# Refining a minibinder against a Pseudoclavibacter head-to-tail stopper

A phenylalanine, set in a loop between a proline and a threonine, was the landmark of this site on the head-to-tail stopper from Pseudoclavibacter. Several strands and the target's N-terminal segment completed the surface.

Target sequence: MSLHMPFAPGVVRLRAKTKTDPYSKAPVGEDWKNPDREVIAGAAVLTVNSTDPADPLRKRVISTKNLTLPPTADVVDTDRIEYGGKVYTIDGEIQRDTNPFTGDTLAATAILRGSNG

Starting binder, a helical protein of 93 residues: SERKKIQRMYKKLPEDIKVDIEPMLYFAAIAKNGGNEELAKFMLKELEKFIRKMSSGKGSKKDLKDIVRRTKYILKKQGNEELLDALLEMFNN

Here is the predicted structure of the unmutated complex.
């Protein structure tokens, strides 16, 4: 049985198209006008709370938005994620998680960053 | 090595036990990646103890249910409501 979180429908991957120089045909950047959209089946967006390790009293709570993905999902760290009417960027790299007892892949995860903070 | 020994113990577990452990490993990974290493460490240590207890013939599904119950309590105290809801759906609904 494949592992999956109870998911919220409507997790969409957004991928920029490539701008090209009309003369050299070389890539010159990203085009976000009409990004490629793909619904990611089996994905979830969850908030994880933790304490700030730099806080000596451990009173401050840090909340992160986490994307969970099936290991086969076609998502890279330059993609954006649309969920709940908001668009997020991926903060850092997509992490691959393994079963520490078998070495088999369990899931892929990423930390999401909101476009307005 | 100790890692290879625990891996062999895990492989010999009944499949219905492994099916119940894997969601807990999944939650531990999410907690770690979200910055909550304390929860992840707790879950992994408790699961390792459970695997050893099962391997010695002394463990049962009640021991795993106790780990789940204690994990739910920690999630509630931390205000990790979305993770708590997901865990509840996976094991109680």
């Amino acid at each position: 049985m494949s592992l999956h979180m109870p998911f919220a429908p409507g997790v969409v991957r957004l991928r920029a198209k490539t701008k090209t120089d009309p003369y050299s045909k070389a890539p010159v950047g990203e085009d976000w006008k009409n990004p490629d959209r793909e619904v990611i089946a089996g994905a979830a967006v969850l908030t994880v709370n933790s304490t700030d390790p730099a806080d000596p009293l451990r009173k401050r709570v840090i909340s992160t938005k986490n994307l969970t993905l099936p290991p086969t999902a076609d998502v890279v760290d330059t993609d954006r994620i649309e969920y709940g009417g908001k668009v997020y960027t991926i903060d850092g790299e997509i992490q691959r998680d393994t079963n520490p007892f078998t070495g088999d892949t369990l899931a892929a995860t990423a930390i999401l960053r909101g476009s307005n903070g | 090595s100790e890692r290879k020994k625990i891996q062999r113990m895990y492989k010999k577990l009944p499949e219905d036990i492994k099916v119940d452990i894997e969601p807990m490993l999944y939650f531990a990974a999410i907690a770690k990646n979200g910055g909550n290493e304390e929860l992840a460490k707790f879950m992994l240590k408790e699961l390792e103890k459970f695997i050893r207890k099962m391997s010695s013939g002394k463990g049962s599904k009640k021991d795993l249910k106790d780990i789940v119950r204690r994990t739910k309590y920690i999630l509630k105290k931390q205000g990790n409501e979305e993770l708590l809801d997901a865990l509840l759906e996976m094991f109680n609904n």

All structures were computed, and every effect on binding was a prediction drawn from the modelled interface, not a measurement. Each round made substitutions in the incumbent, the best binder so far.

## Round 1: Glu82Tyr

Glu82, in binder helix 5, lay against target Leu46 and Thr47 and hydrogen-bonded to the Thr47 backbone. In the Glu82Tyr variant, predicted recognition of the target was poorer than in the incumbent. No reliable binding mode emerged. A bulky ring may have been unable to replace the carboxylate along the strand.

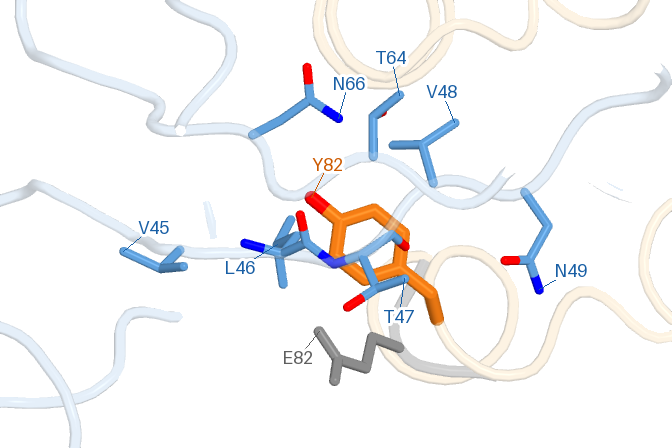
Glu82Tyr laid onto the earlier pose, with the old side chain gray, the new one orange and target residues, including Leu46 and Thr47, blue. Only one of the repeated predictions is pictured each time, with dashes for its possible hydrogen bonds; the description keeps to bonds found in a majority of the models.

## Round 2: Glu22Trp/Phe27Tyr/Asn33Lys

In binder helix 2, Glu22 grazed target Leu3 and Asn99, Phe27 touched target Met5, and Asn33 hydrogen-bonded to target Gln95, Asp97 and Thr109. According to the prediction, the variant bound far worse than the incumbent. It could not be placed with confidence. Lysine cannot both donate and accept hydrogen bonds as an amide does, although either new aromatic could also have been responsible.

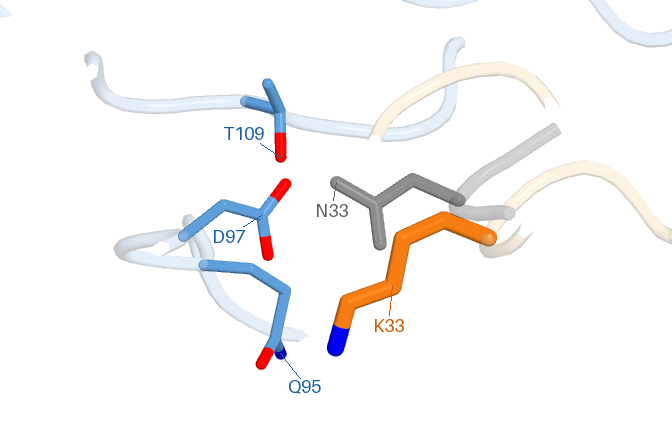
Asn33Lys with target Gln95, Asp97 and Thr109.

## Round 3: Tyr10Asn/Glu82Phe/Ala86Arg

Tyr10, in binder helix 1, rested on target Phe101 and Thr102. In helix 5, Glu82 held the target's Thr47 backbone and Ala86 met target Pro6. Introduced together, these substitutions were a large setback for predicted binding. The complex became uncertain, possibly because an aromatic contact and a polar anchor were removed at once.

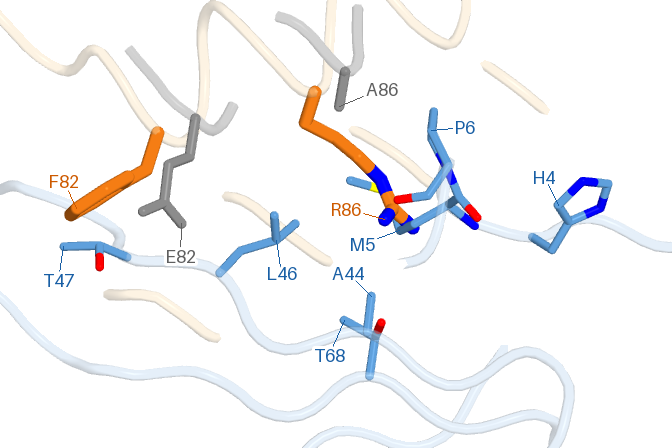
Glu82Phe and Ala86Arg laid onto the earlier pose, near target Pro6, Leu46 and Thr47.

## Round 4: Glu22Tyr/Ala29His

On binder helix 2, Glu22 skimmed target Leu3 and Asn99, while Ala29 sat against target Asp97. Put simply, the pair was predicted to make this binder stick less tightly. No dependable arrangement was found, so crowding by the new rings remained a guess.

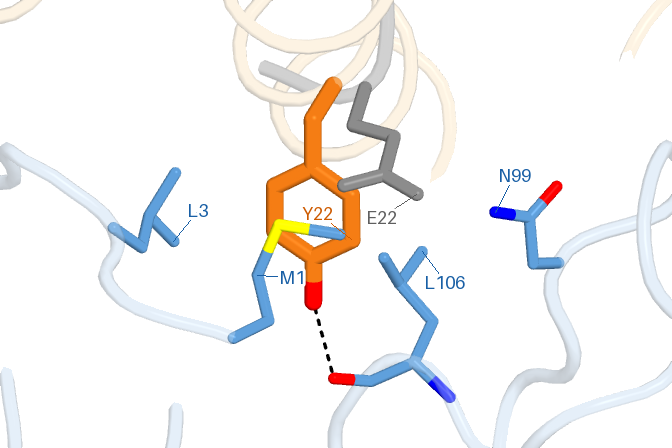
Glu22Tyr with target Met1, Leu3, Asn99 and Leu106.

## Round 5: Leu25Ile/Gly34Ala/Ala86Glu

In binder helix 2, Leu25 touched target Pro100 and Phe101, and the Gly34 backbone hydrogen-bonded to target Thr64. Binder Ala86 met target Pro6. By computation, the variant probably bound about equally, and the starting design stayed the incumbent.

Ile25 contacted target Asn99, Phe101 and Leu106, Ala34 reached target Val48, and Glu86 had no lasting partner. Binder Leu47 and Glu48 joined in around target Phe101, while Gln7 lost its hydrogen bond to the target's Pro100 backbone. Gains and losses may have cancelled.

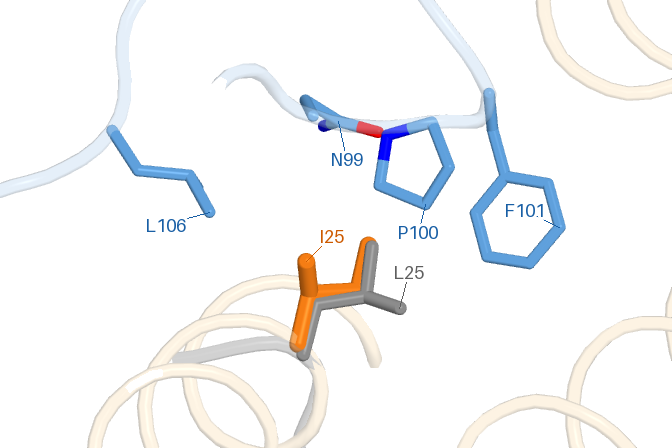
Leu25Ile with target Asn99, Pro100, Phe101 and Leu106.

## Round 6: Pro23Glu

Pro23, within binder helix 2, leaned on target Leu3. In the Pro23Glu variant, predicted recognition was greatly improved, and it became the incumbent.

Glu23 met target Met1, and the binder shifted. Its Ile21 reached target Phe101, while its Tyr26 left target Met5 to touch target Leu69 and hydrogen-bond to the target's Gly42 backbone. Proline lacks the amide hydrogen that a regular helix needs, so removing it plausibly let helix 2 settle into a better position.

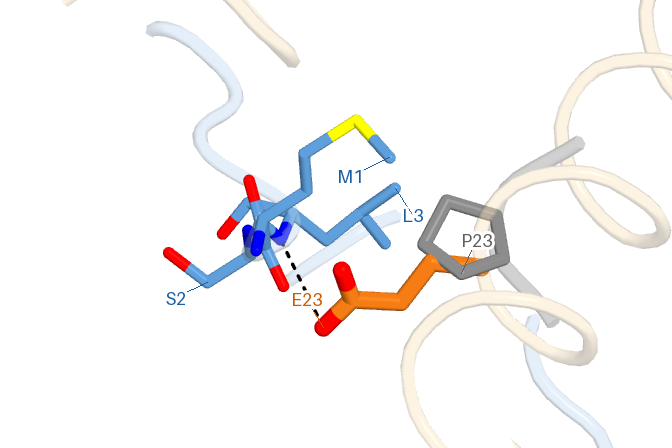
Pro23Glu near target Met1, Ser2 and Leu3, with the old binder laid onto the new pose.

## Round 7: Glu22Val/Glu23Arg/Val68Ala

Binder Glu22 brushed target Asn99 and Leu106, Glu23 touched target Met1, and Val68, in helix 4, made no stable contact. According to the prediction, the variant bound about as well as the incumbent, which was retained.

Arg23 still touched target Met1. The binder moved again, its Tyr26 trading target Gly42, Thr68 and Leu69 for Ser2 and Leu106. Tolerance of the charge reversal suggested that losing proline had mattered more than gaining an acid.

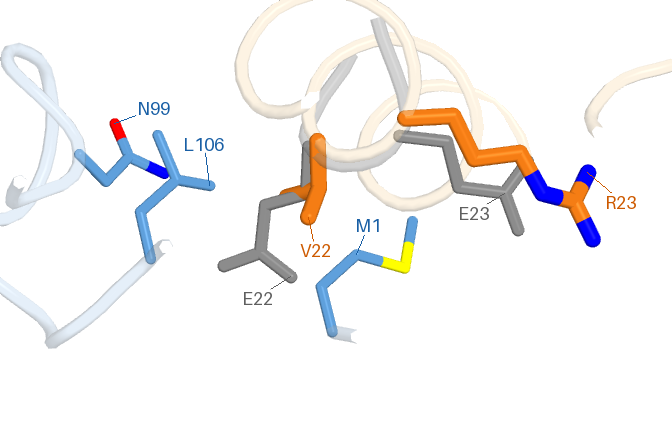
Glu22Val and Glu23Arg near target Met1, Asn99 and Leu106, with the old binder laid onto the new pose.

## Round 8: Asn33Leu/Asn93Leu

In the incumbent, the Asn33 side chain hydrogen-bonded to target Thr68 and the target's Leu67 backbone, while its main chain bonded to target Asn66. The binder's terminal Asn93 only grazed target His4. Introduced into this binder, the leucines were a severe setback for predicted binding. No trustworthy complex resulted. Leucine's side chain cannot hydrogen-bond, making position 33 the likelier cause, though it was not tested alone.

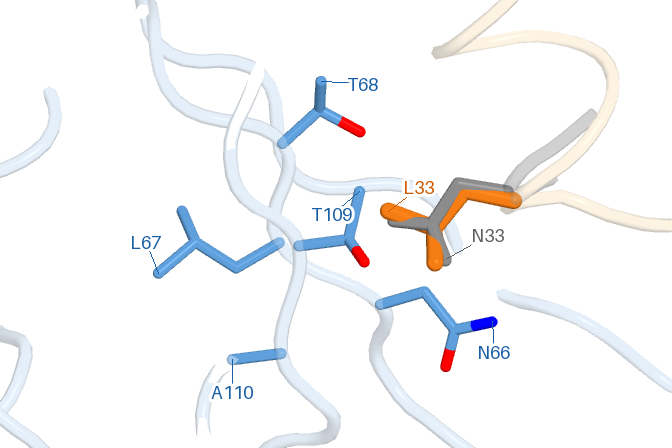
Asn33Leu laid onto the earlier pose, beside target Asn66, Leu67, Thr68 and Thr109.

## Round 9: Tyr10Ala/Phe91Leu

Binder Tyr10 covered target Phe101 and Thr102, whereas Phe91, in helix 5, had no regular target partner. Put simply, the modelled variant stuck much less tightly.

Neither new residue held the target, the pose changed, and binder Ile6, Gln7 and Ile21 all lost target Phe101. The tyrosine may have supported a whole pocket around that ring, although Phe91Leu could also have disturbed the binder's fold.

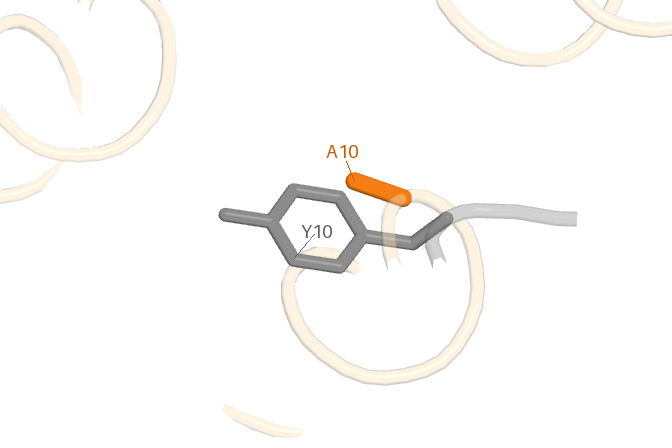
Tyr10Ala, with the old binder laid onto the new pose and no target residue near enough to draw.

## Round 10: Tyr10Lys/Leu25Gln

Binder Tyr10 and Leu25 both bordered target Phe101, and the leucine also touched target Pro100 and Leu106. The variant probably bound far worse, as modelled.

Lys10 made no persistent contact, Gln25 merely brushed target Asp104, and binder Ile6, Gln7 and Ile21 again let go of the phenylalanine. Flexible polar side chains presumably made poor walls for a hydrophobic pocket.

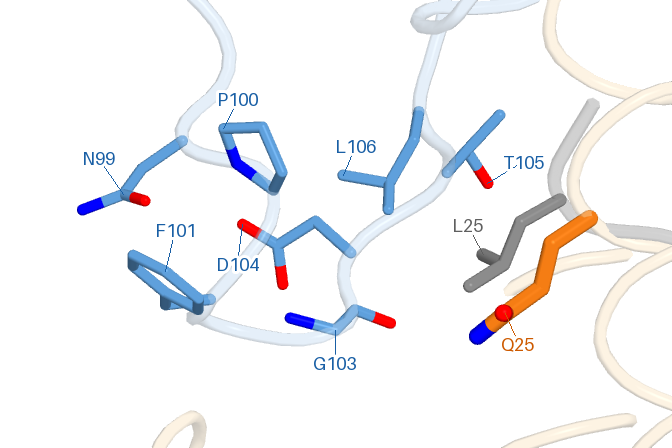
Leu25Gln with target residues Asn99 through Leu106.

## Round 11: Leu25Ile

Binder Leu25 lay among target Pro100, Phe101 and Leu106. In the Leu25Ile variant, predicted recognition was far poorer than in the incumbent.

Ile25 kept target Phe101 and Leu106 but lost Pro100, and some contacts appeared elsewhere, so the contacts hardly explained so large a drop. Isoleucine branches closer to the backbone, which may have fitted this pose badly. Its apparent tolerance in round 5 had come with other substitutions and before the binder shifted.

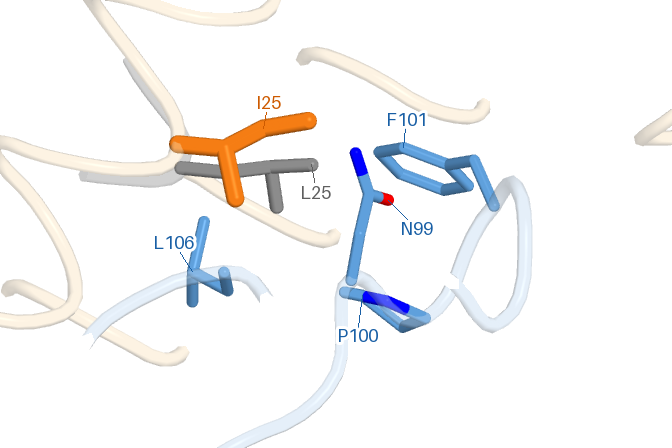
Leu25Ile beside target Asn99, Pro100, Phe101 and Leu106.

## Round 12: Arg3Met/Glu15Lys

Neither Arg3, in binder helix 1, nor Glu15, in helix 2, consistently touched the target. According to the prediction, the variant bound better, and it became the incumbent.

Met3 lightly touched target Pro100 and Phe101, while Lys15 stayed unengaged. Binder Leu44 gained target Phe101, and binder Glu89 gained target Phe7. Methionine may have extended the nonpolar pocket, but its share could not be separated from the lysine's.

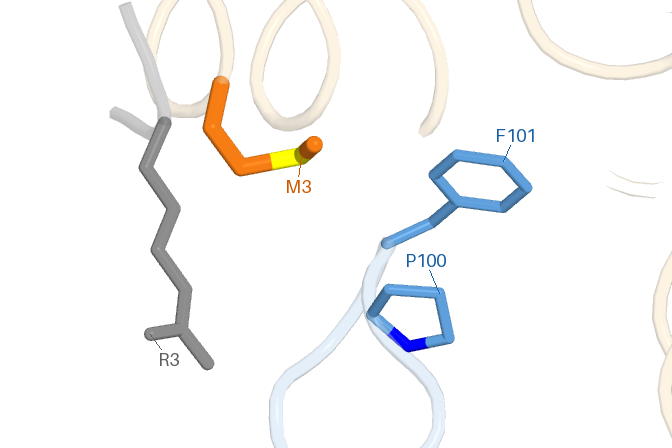
Arg3Met with target Pro100 and Phe101.

## Round 13: Ala29Glu/Glu48Asp/Glu82Lys

Binder Ala29 sat just within reach of target Thr68, Asp97, Leu106 and Ala107. Glu48, in helix 3, touched target Phe101, and Glu82 bonded to the target's Thr47 backbone. Introduced together, the substitutions were a major setback for computed binding.

Glu29 pressed against target Asp97, where like charges probably repelled. Asp48 kept its contact, but Lys82 left target Leu46 and Thr47 for target Phe7, Val45 and Tyr83, another possible cost.

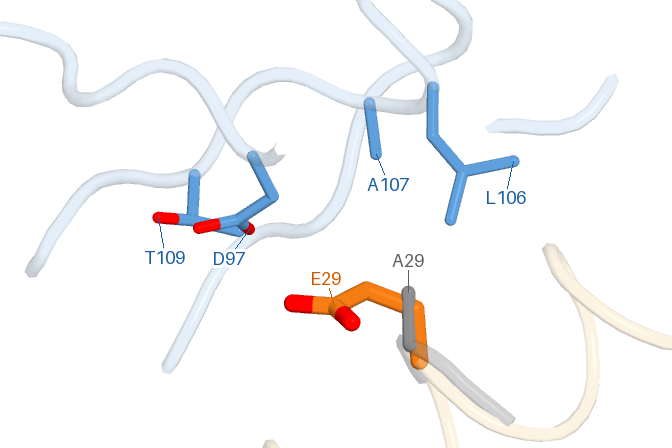
Ala29Glu with target Asp97, Leu106, Ala107 and Thr109.

## Round 14: Gln7Ile/Ala28Gly/Glu89Arg

Gln7, in binder helix 1, touched target Phe101 and hydrogen-bonded to the target's Pro100 backbone. Ala28, in helix 2, had no stable target contact, and Glu89, in helix 5, met target Phe7. Put simply, the trio was predicted to make the binder stick more tightly, and it was carried forward.

Ile7 gave up the hydrogen bond but stayed on target Phe101, where binder Met3 now settled and binder Leu47 withdrew. Arg89 met target Ala8, and Gly28 remained unengaged. Nonpolar enclosure perhaps outweighed the lost bond, though no substitution was isolated.

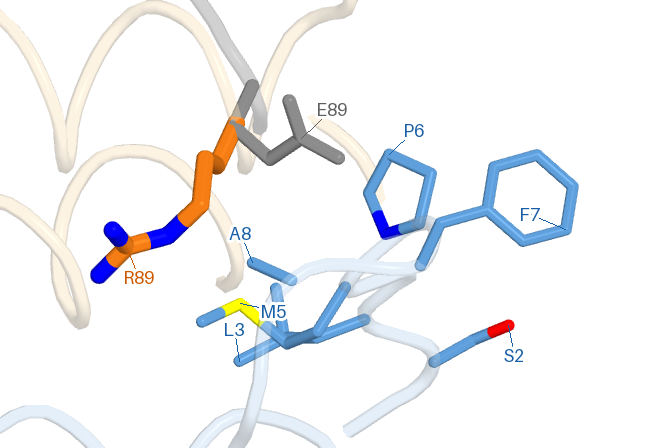
Glu89Arg near target Pro6, Phe7 and Ala8.

## Round 15: Ile21Phe/Asn33Thr

In binder helix 2, Ile21 touched target Phe101, and Asn33 bonded to target Asn66, Leu67 and Thr68. The variant probably bound worse, by prediction.

Phe21 kept target Phe101, but binder Met3 lost it. Thr33 preserved the main-chain bond to target Asn66 without the side-chain bonds. Threonine may have been too short, or the larger ring may have crowded the pocket.

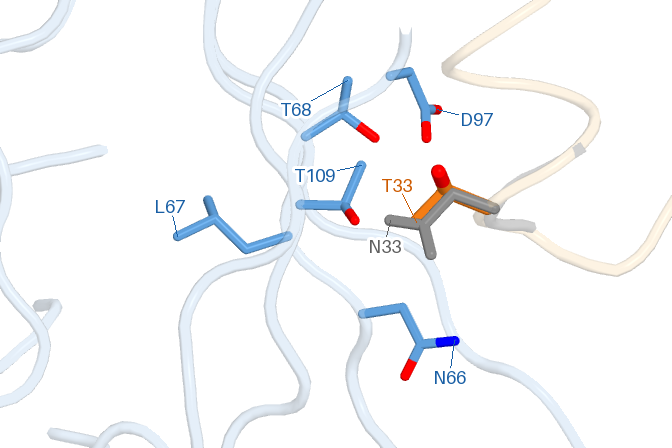
Asn33Thr with target Asn66, Leu67, Thr68 and Thr109.

## Round 16: Leu25Phe/Tyr26Leu/Gly35Asn

Binder Leu25 adjoined target Pro100, Phe101 and Leu106. Tyr26 nestled among target Leu3, Leu69, Pro70 and Ala107, hydrogen-bonding to the backbones of target Gly42 and Thr68. Gly35, in a binder loop, skimmed target Val48. In this variant, predicted recognition was far poorer than in the incumbent.

Its placement was unreliable. Losing tyrosine's ring and hydroxyl was a plausible cause, as was extra bulk at position 25.

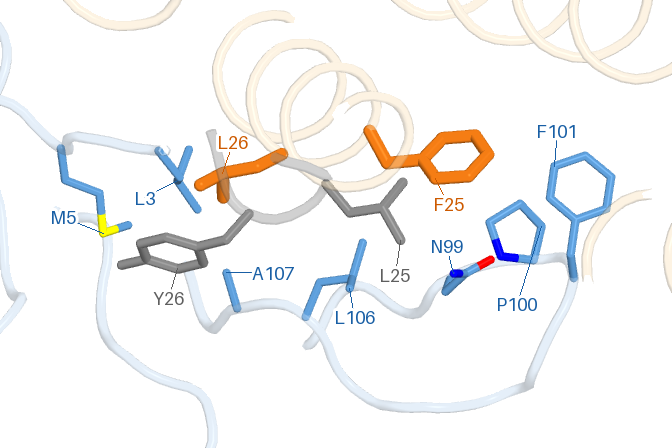
Tyr26Leu and Leu25Phe with target Leu3, Pro100, Phe101, Leu106 and Ala107.

## Round 17: Lys18Arg/Met90Phe

Lys18, in binder helix 2, had no lasting target contact, while Met90, in helix 5, rested on target Leu3. According to the prediction, the variant bound far worse than the incumbent.

Phe90 met target Met5 instead. Binder Glu23 lost target Met1 and Leu3, and binder Tyr26 lost its bond to the target's Thr68 backbone. The rigid ring may have displaced the target's N-terminal segment.

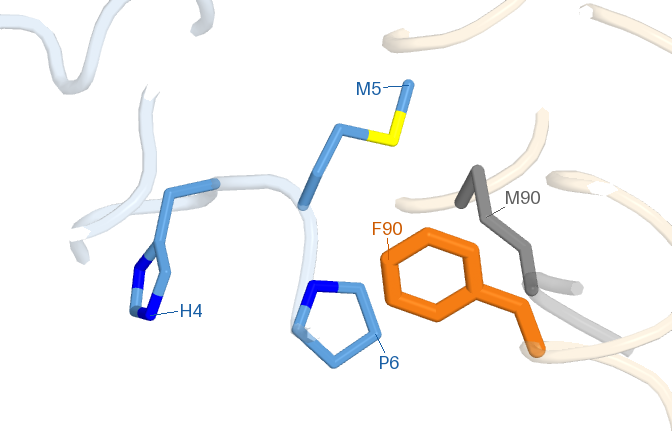
Met90Phe near target His4, Met5 and Pro6, with the old binder laid onto the new pose.

## The resulting design

The round 14 incumbent was the best overall, carrying Arg3Met/Gln7Ile/Glu15Lys/Pro23Glu/Ala28Gly/Glu89Arg. It was predicted to bind far better than the start, with a confidently modelled interface.

Final sequence: SEMKKIIRMYKKLPKDIKVDIEEMLYFGAIAKNGGNEELAKFMLKELEKFIRKMSSGKGSKKDLKDIVRRTKYILKKQGNEELLDALLRMFNN

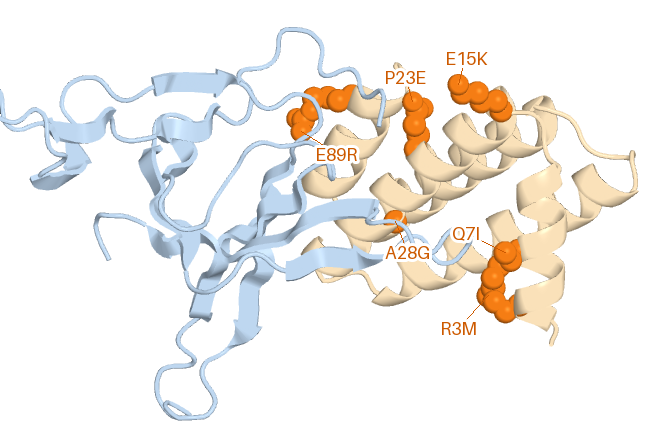
The whole final complex, with the target pale blue, the binder pale orange and side chains that differ from the start as orange spheres.

## What this target wants from a binder

The predictions favored a largely nonpolar pocket around target Phe101, built from binder Met3, Ile6, Ile7, Tyr10, Ile21, Leu25, Leu44 and Ile51, with Glu48 alongside. Leucine at 25 was strongly preferred to isoleucine in the shifted pose, and every variant lacking Tyr10 fared much worse.

Along the target's strands, they favored a tyrosine at binder position 26 for packing and backbone hydrogen bonds, an amide at 33 and a glutamate at 82. Near the target's N-terminus, they favored a flexible methionine at 90 and a helix-compatible residue at 23, the source of the largest predicted gain.

The predictions argued against proline at binder position 23, small or polar replacements at 10, glutamine at 25, an acid at 29 facing target Asp97, and aromatic rings at 22, 82 or 90. Most of these warnings came from combined substitutions, so they were less certain than the single-substitution lessons of Pro23Glu, Leu25Ile and Glu82Tyr.